The starting design was a 94-residue minibinder that lay against a bacterial peptidase C39 domain-containing protein, touching it with three helices and nearby loops.

Target sequence: MKAVIQEEDSGCGIAAVAALAGVSYGEAKRRANALGIYAQDPGLWSDTGYVCRLLEEYGLHASPQEQPFQDWAALPDRALLAIKWHRENGTPFWHWVVFVRDGGDAYVLDSKKALKQHCRRDFCRIKPKWFIPVRSG

Starting binder sequence: QQQREQDRDYERYRRLFEDFARRYGLDDETDWVDDRSAYRYLRSRGLDFSDPAAVISYLDRQIAAAESGSDDYDDYMFDLLDLLILRAFFRELQ

This is the structural model for those sequences.
């Protein structure tokens, strides 16, 4: 699966859906806008529901019920991960990334623009708080 | 105005950290400088980056907790390596 690079600071969820759907960031952003989801909205840093709504536009399914992360081997073959989770004045914030397992190969797609590598295999440096399974059909 | 001051403050320390990381070959070890979430996190703890001693004291406590294995799960922002690099950065700013 090919990583998609986010173009707005709060655009990581849109970029994660774009990667899962196999579309460009601009296409995913355009589809999100039609749903009232705007990549520059800082509220996206604290919201799970919008990624599930946007996934449905591409025939992908995810419940907004977040599941605690326990270990990498137990993840489904497609998942959204919440990393860099923290609270600011009681409000939780996180960064969306995509977990992919294809046969024996597993990796994390990270949309952060400044990264030198967007396809990450440094699992010991990635600290997921929770995940959301993503399924087709 | 306050948001504009925080934006300028973030950009100043981002550039300082990039120069630090490049000089010490740490570019690939942490991305906190390009991650506004990490900056916002530290500011939400009441830390003033113009007072490096206060930031270092906070980081010393976090490093001690991480080394004892006590509570990294409540803060998913930084692993031990991130904390050590950040402490070295603020020590250089003193």
């Amino acid at each position: 699966m090919k990583a998609v690079i986010q173009e707005e600071d709060s655009g990581c969820g849109i970029a994660a859906v774009a990667a899962l759907a196999g579309v460009s960031y601009g296409e995913a952003k355009r589809r999100a806008n039609a749903l009232g989801i705007y990549a520059q909205d800082p509220g996206l840093w604290s919201d799970t529901g919008y990624v599930c709504r946007l996934l449905e536009e591409y025939g992908l399914h995810a419940s907004p019920q977040e599941q605690p992360f326990q270990d990498w081997a137990a993840l489904p073959d497609r998942a959204l991960l919440a990393i860099k989770w923290h609270r600011e004045n009681g409000t939780p914030f996180w960064h969306w990334v995509v977990f992919v397992r294809d046969g024996g190969d597993a990796y994390v797609l990270d949309s952060k623009k400044a990264l030198k590598q967007h396809c990450r295999r440094d699992f010991c440096r990635i600290k997921p708080k929770w995940f959301i399974p993503v399924r087709s059909g | 105005q306050q948001q504009r001051e925080q934006d300028r403050d973030y950009e100043r320390y981002r550039r300082l950290f990039e120069d630090f990381a490049r000089r010490y070959g740490l570019d690939d070890e942490t991305d906190w400088v390009d991650d506004r979430s990490a900056y916002r996190y530290l500011r939400s703890r009441g830390l003033d980056f113009s007072d490096p001693a206060a930031v270092i004291s906070y980081l010393d406590r976090q490093i001690a907790a991480a080394e004892s294995g006590s509570d990294d799960y409540d803060d998913y922002m930084f692993d031990l390596l991130d904390l050590l690099i950040l402490r070295a950065f603020f020590r250089e700013l003193q």

All structures and effects described here came from computation, and none from experiment.

Much of the interface paired binder acids with target bases. Asp27 and Asp28 met target Lys116, Asp31 met target Lys84, Asp35 bridged target Lys84 and Lys112, and Asp79 and Asp82 met target Arg125. In helix 3, Arg40, Tyr41 and Ser44 covered the target strand bearing His86 and Glu88. Loop residues Tyr76 and Met77 rested on target Lys84 to His86, with Tyr76 also reaching target Lys127 to Lys129.

In the first candidate, p.Asp35Val with p.Asp72Asn and p.Asp79Glu, predicted recognition of the target was far poorer than in the parent sequence, and no reliable pose emerged. Valine could not replace the salt bridges from Asp35 to target Lys84 and Lys112, a plausible cause. The longer acid at position 79 may also have fitted target Arg125 less well.

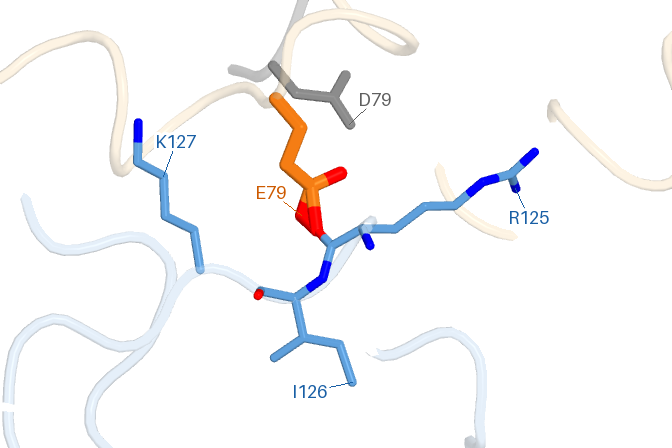
The p.Asp79Glu site, with the old side chain in gray, the new in orange, and target Arg125, Ile126 and Lys127 in blue. The close-ups each come from a single predicted structure, whose polar contacts are dashed; a bond that most other predictions lack is treated as absent in the text.

The set p.Ser37Ala, p.Tyr76Trp and p.Met77Gln was predicted to underperform the parent sequence badly, and could not be placed with confidence. Tryptophan may have crowded the site beside target Trp85, or polar glutamine may have been a poor replacement for methionine against target Lys84 and His86.

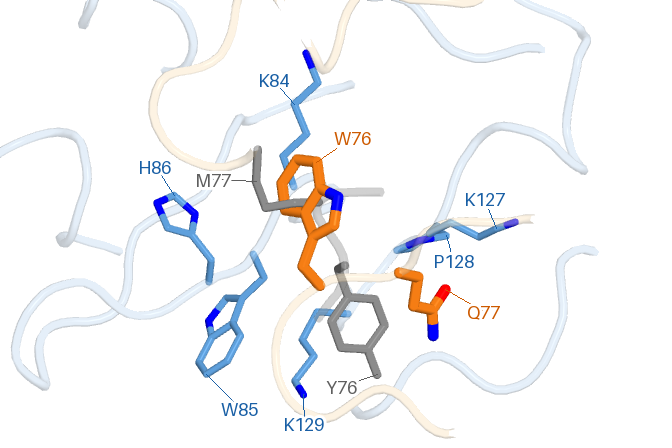
Substitutions p.Tyr76Trp and p.Met77Gln beside target Lys84 to His86 and Lys127 to Lys129.

The modelled affinity of the p.Glu29Gln, p.Arg40Tyr and p.Ser44Lys candidate came out about even, and the parent sequence stood. Position 40 lost its contacts with target Glu88 and Phe93, while Lys44, one helical turn along, took over the salt bridge to that glutamate. The relocated charge may have compensated.

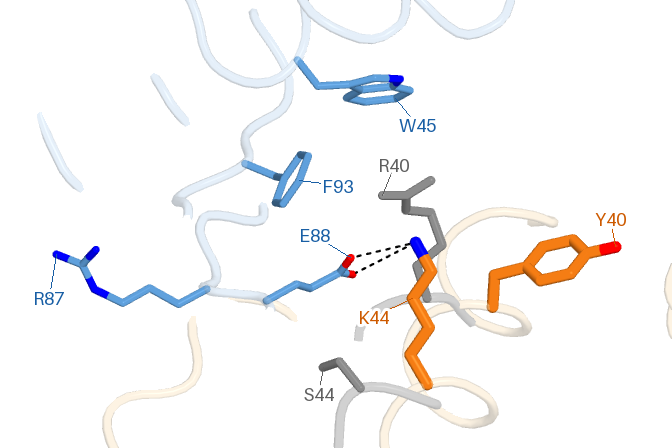
Substitutions p.Ser44Lys and p.Arg40Tyr near target Trp45, Arg87, Glu88 and Phe93.

For p.Tyr76Glu with p.Phe78Lys, the prediction was a large loss of affinity, with no dependable pose. Tyr76 had lain against target Trp85 and Pro128, and the Phe78 backbone had hydrogen-bonded to target Lys127. Exchanging both rings for charged side chains probably unseated the loop.

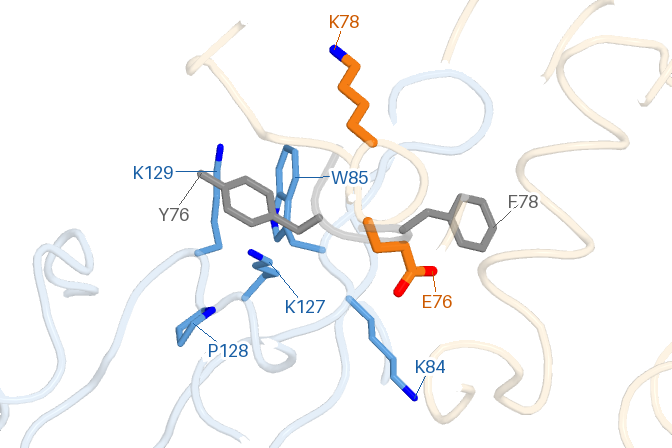
Substitutions p.Tyr76Glu and p.Phe78Lys with target Lys84, Trp85 and Lys127 to Lys129.

Computation placed p.Glu29Leu with p.Trp32Asn above the parent sequence, and both were carried forward. Trp32 had made no lasting target contact, whereas Asn32 hydrogen-bonded to target Lys84. Leu29 gave up a backbone hydrogen bond to target Arg125, and the salt bridge from Asp31 moved from target Lys84 to Lys116. A small amide plausibly suited this polar patch, though neither substitution was tested alone.

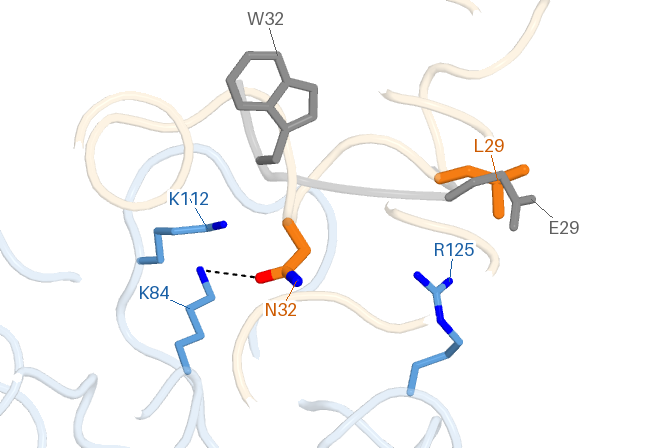
Substitutions p.Trp32Asn and p.Glu29Leu with target Lys84, Lys112 and Arg125.

Combining p.Ser37Met, p.Tyr76Thr and p.Arg87Leu seemed to help predicted binding, and all three joined the parent sequence. Ser37 had only grazed the target, but Met37 reached target Trp45, Lys84, His86, Trp94 and His95, a largely aromatic cluster well suited to a flexible nonpolar chain. Thr76 traded some of tyrosine's packing for a hydrogen bond to the backbone of target Trp85. Binder position 87 made no steady contact before or after.

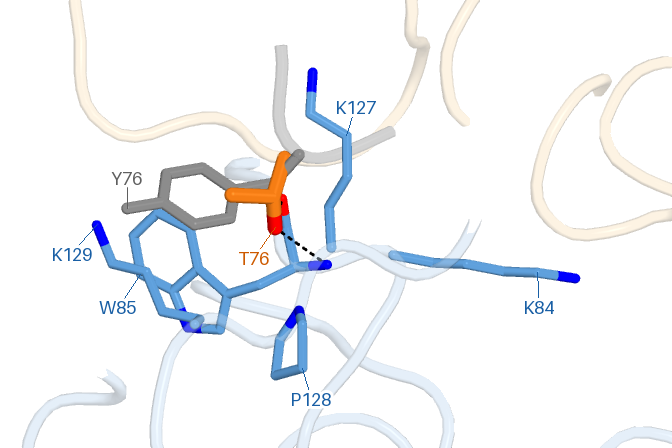
The p.Tyr76Thr site beside target Lys84, Trp85 and Lys127 to Lys129.

With p.Asp35Pro and p.Asp82Gly, computed recognition was much poorer than in the new parent sequence. Position 35 lost its salt bridges to target Lys84 and Lys112, and position 82 its bridge to target Arg125. Proline and glycine may also have destabilized their helices.

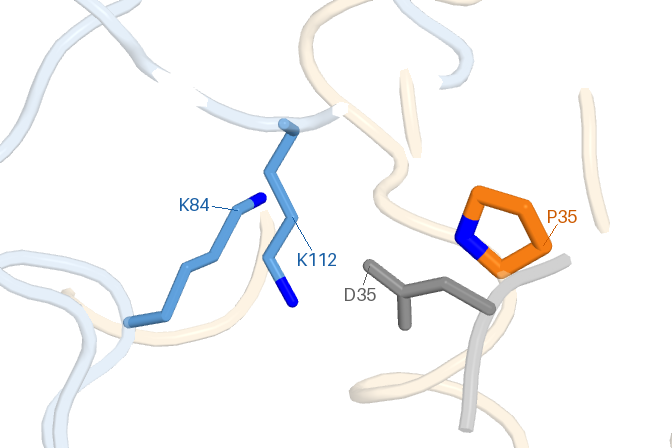
The p.Asp35Pro site with target Lys84 and Lys112.

The set p.Asp31Gly, p.Arg45Glu and p.Thr76Asn roughly matched the parent sequence in prediction and was not kept. Gly31 preserved the backbone hydrogen bond to target Lys112, which needed no side chain. Positions 45 and 76 lost their hydrogen bonds to the backbones of target Arg87 and Trp85, suggesting that neither bond was essential.

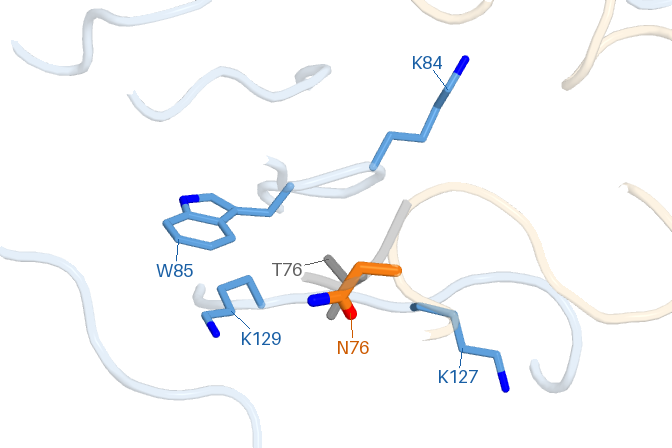
The p.Thr76Asn site with target Lys84, Trp85, Lys127 and Lys129.

The expected affinity of the p.Asp28Gln, p.Thr76Val and p.Met77Gln candidate came out far behind. Gln28 lost the salt bridge to target Lys116, and Val76 the hydrogen bond to target Trp85, but the previous candidate had tolerated both losses. Suspicion therefore fell on Gln77, which no longer touched target His86 and had appeared in an earlier setback.

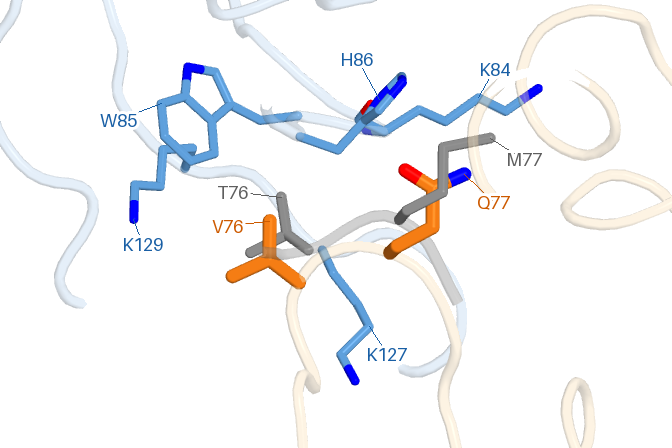
Substitutions p.Thr76Val and p.Met77Gln near target Lys84 to His86, Lys127 and Lys129.

For p.Asp27Glu with p.Asp74Asn, essentially no change in affinity was predicted, and neither was retained. Either acid at position 27 merely brushed target Lys116. Asn74 gave up the salt bridge to target Lys129, which was perhaps dispensable or offset by a new one between Asp34 and target Lys112.

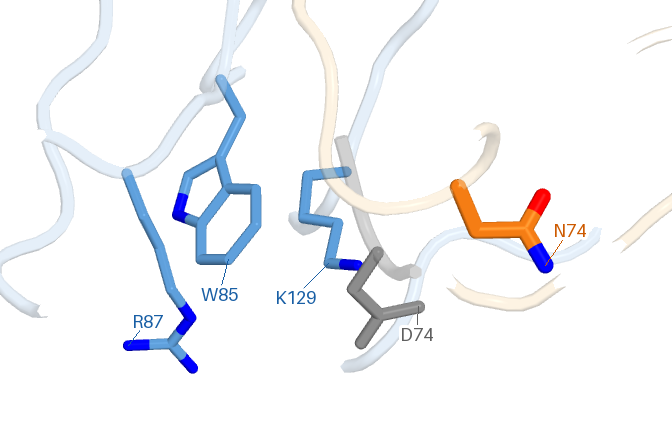
The p.Asp74Asn site with target Trp85, Arg87 and Lys129.

Modelling put p.Asn32Glu, p.Asp75Glu and p.Asp79Glu together far below the parent sequence. Glu32 gained salt bridges to target Lys84, Lys112 and Arg120, but approached the like charge of target Asp110, while Asp35 lost its bridge to target Lys84. Repulsion and competition may have outweighed the new pairings. Glu75 scarcely reached the target, and Glu79 still held target Arg125.

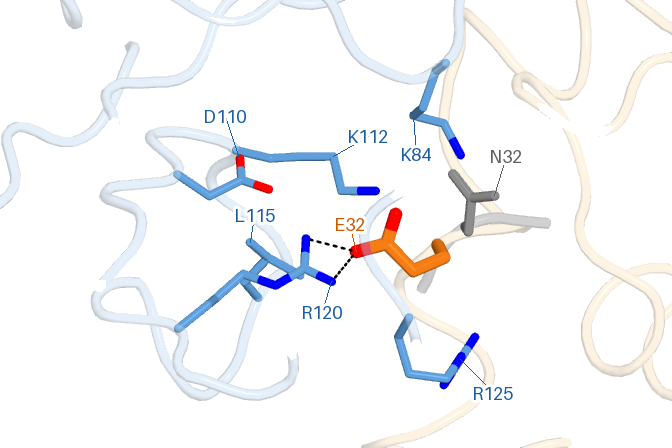
The p.Asn32Glu site among target Lys84, Asp110, Lys112 and Arg120.

The pair p.Asp28Ser and p.Asp75Glu seemed to do little to predicted binding, leaving the parent sequence in place. Ser28 dropped the salt bridge to target Lys116, and Glu75 only skimmed target Lys127. This tolerance pointed to position 32 or 79 as the source of the preceding loss.

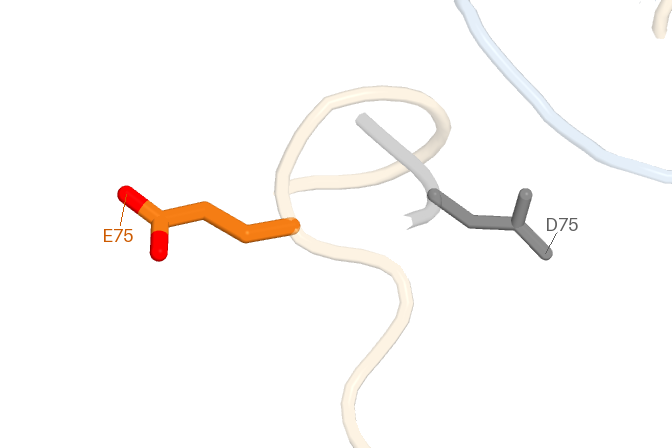
The p.Asp75Glu site, with the old binder laid onto the new pose and no target residue near enough to draw.

In the p.Val33Ile, p.Arg45Glu and p.Met77Leu candidate, predicted recognition improved, and it became the parent sequence. Leu77 kept methionine's packing against target Lys84 and His86, while Ile33 and Glu45 made no stable target contact. Nearby, Asn32 gained a hydrogen bond to target Arg120, although Asp35 lost its bridge to target Lys84. Leucine may have fitted more snugly, but the contacts did not single out a cause.

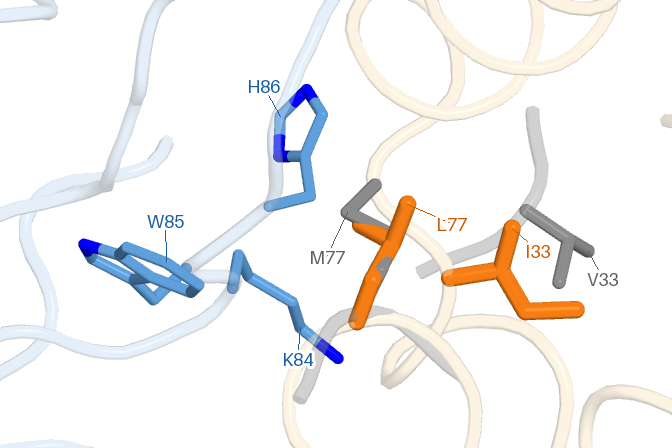
Substitutions p.Met77Leu and p.Val33Ile with target Lys84, Trp85 and His86.

The set p.Arg40His, p.Asp74Ala and p.Asp75Asn was computed to underperform this parent sequence by a wide margin. These positions lost their salt bridges to target Glu88, Lys129 and Lys127, respectively, and His40 no longer reached target Trp45. Since Arg40 and Asp74 had each been replaced before without harm, the cost may have been cumulative or centred on Asp75.

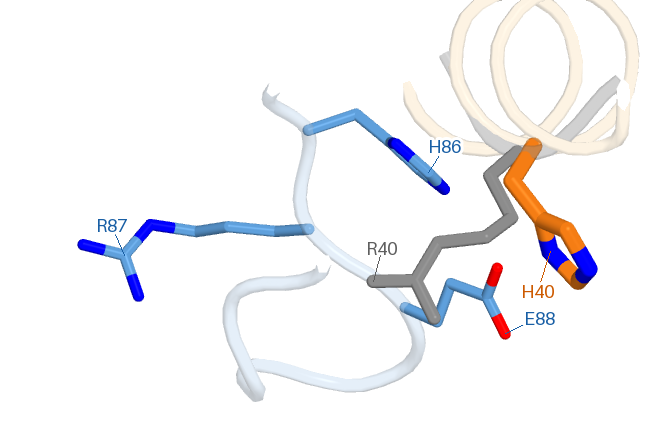
The p.Arg40His site with target His86, Arg87 and Glu88, the old binder laid onto the new pose.

With p.Arg36Ile, p.Arg40Met and p.Leu77Ala, modelled affinity fell far behind, and no trustworthy pose was found. The two arginines had paired with target Asp9 and Glu88 while both leaning on target Trp45. Their replacements could supply no charge, and alanine was probably too short to fill leucine's place.

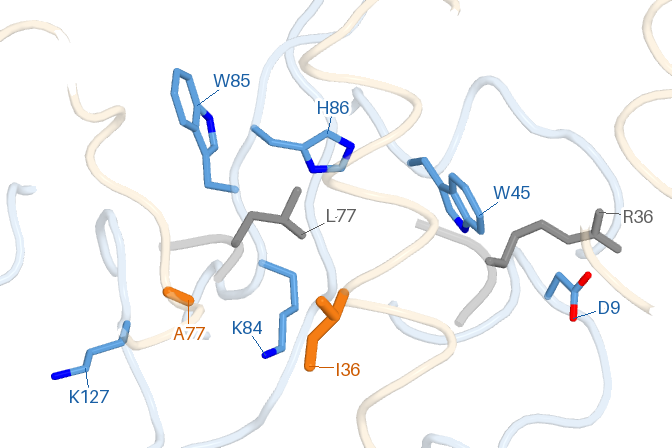
Substitutions p.Leu77Ala and p.Arg36Ile near target Asp9, Trp45, Lys84 and His86, the candidate laid onto the earlier design's pose.

For p.Asn32Asp, p.Asp75Gly and p.Leu77Phe, a large loss of affinity was predicted. Asp32 formed a salt bridge to target Arg120, but Gly75 forfeited the one to target Lys127. Phe77 kept leucine's partners while neighbouring Thr76 lost its packing against target Trp85 and Lys129, so the bulkier ring or the flexible glycine may have shifted the loop.

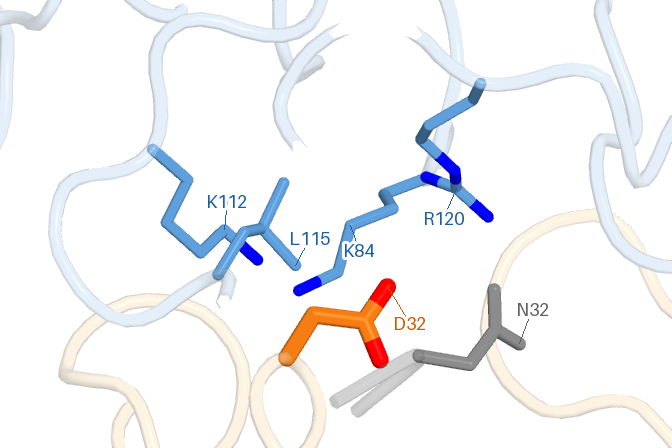
The p.Asn32Asp site with target Lys84, Lys112, Leu115 and Arg120, the old binder laid onto the new pose.

Computation placed p.Asp31Pro, p.Tyr41Phe and p.Thr76Tyr about level with the parent sequence, which was retained. Pro31 made a backbone hydrogen bond to target Lys112, and Phe41 still lay on target His86, suggesting that its former hydroxyl was unnecessary. Tyr76 exchanged threonine's side-chain hydrogen bond for wider packing that included target Lys127 and Pro128, apparently a fair trade.

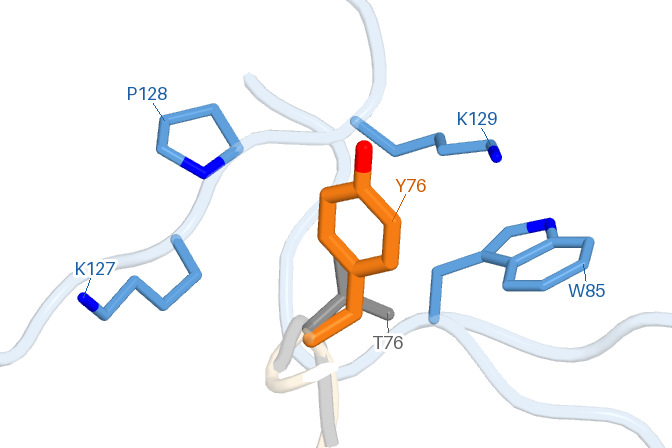
The p.Thr76Tyr site beside target Trp85, Lys127, Pro128 and Lys129.

The best design overall carried p.Glu29Leu, p.Trp32Asn, p.Val33Ile, p.Ser37Met, p.Arg45Glu, p.Tyr76Thr, p.Met77Leu and p.Arg87Leu. It was predicted to bind far better than the starting design, with a confidently modelled interface.

Final binder sequence: QQQREQDRDYERYRRLFEDFARRYGLDDLTDNIDDRMAYRYLRSEGLDFSDPAAVISYLDRQIAAAESGSDDYDDTLFDLLDLLILLAFFRELQ

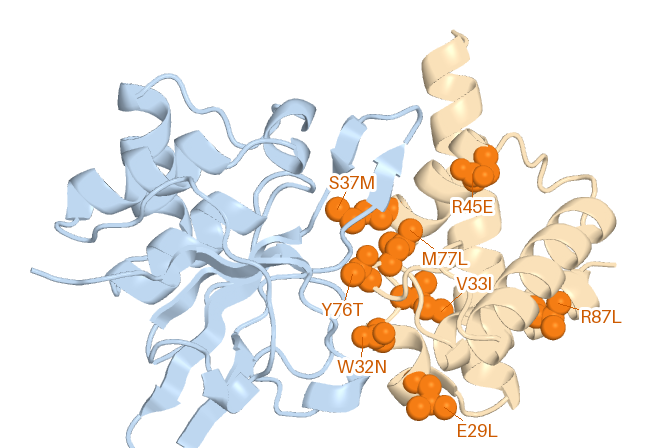
The whole final complex, with the target in pale blue, the binder in pale orange, and side chains that differ from the start as orange spheres.

The predictions favored a nonpolar centre ringed by complementary charges, although every candidate combined substitutions, so individual roles remained inferences. At the centre, they favored methionine at binder position 37 for the aromatic cluster around target Trp45 and Trp94, a medium-sized nonpolar residue such as leucine at 77, and an aromatic ring at 41 against target His86. Position 76 accommodated threonine, tyrosine or asparagine. Around these, they favored neutral asparagine at 32, arginines at 36 and 40 facing target Asp9 and Glu88, an acid at 75 for target Lys127, and aspartates at 79 and 82 for target Arg125. Asp35 also seemed worth keeping, despite making no steady contact in the final model, whereas binder positions 28, 31 and 45 tolerated change.

The predictions argued against glutamine, alanine or phenylalanine at binder position 77, acids at 32, valine or proline at 35, glutamate at 79, charges at both 76 and 78, and stripping several of the favored charges at once. Each appeared only in candidates with large predicted losses.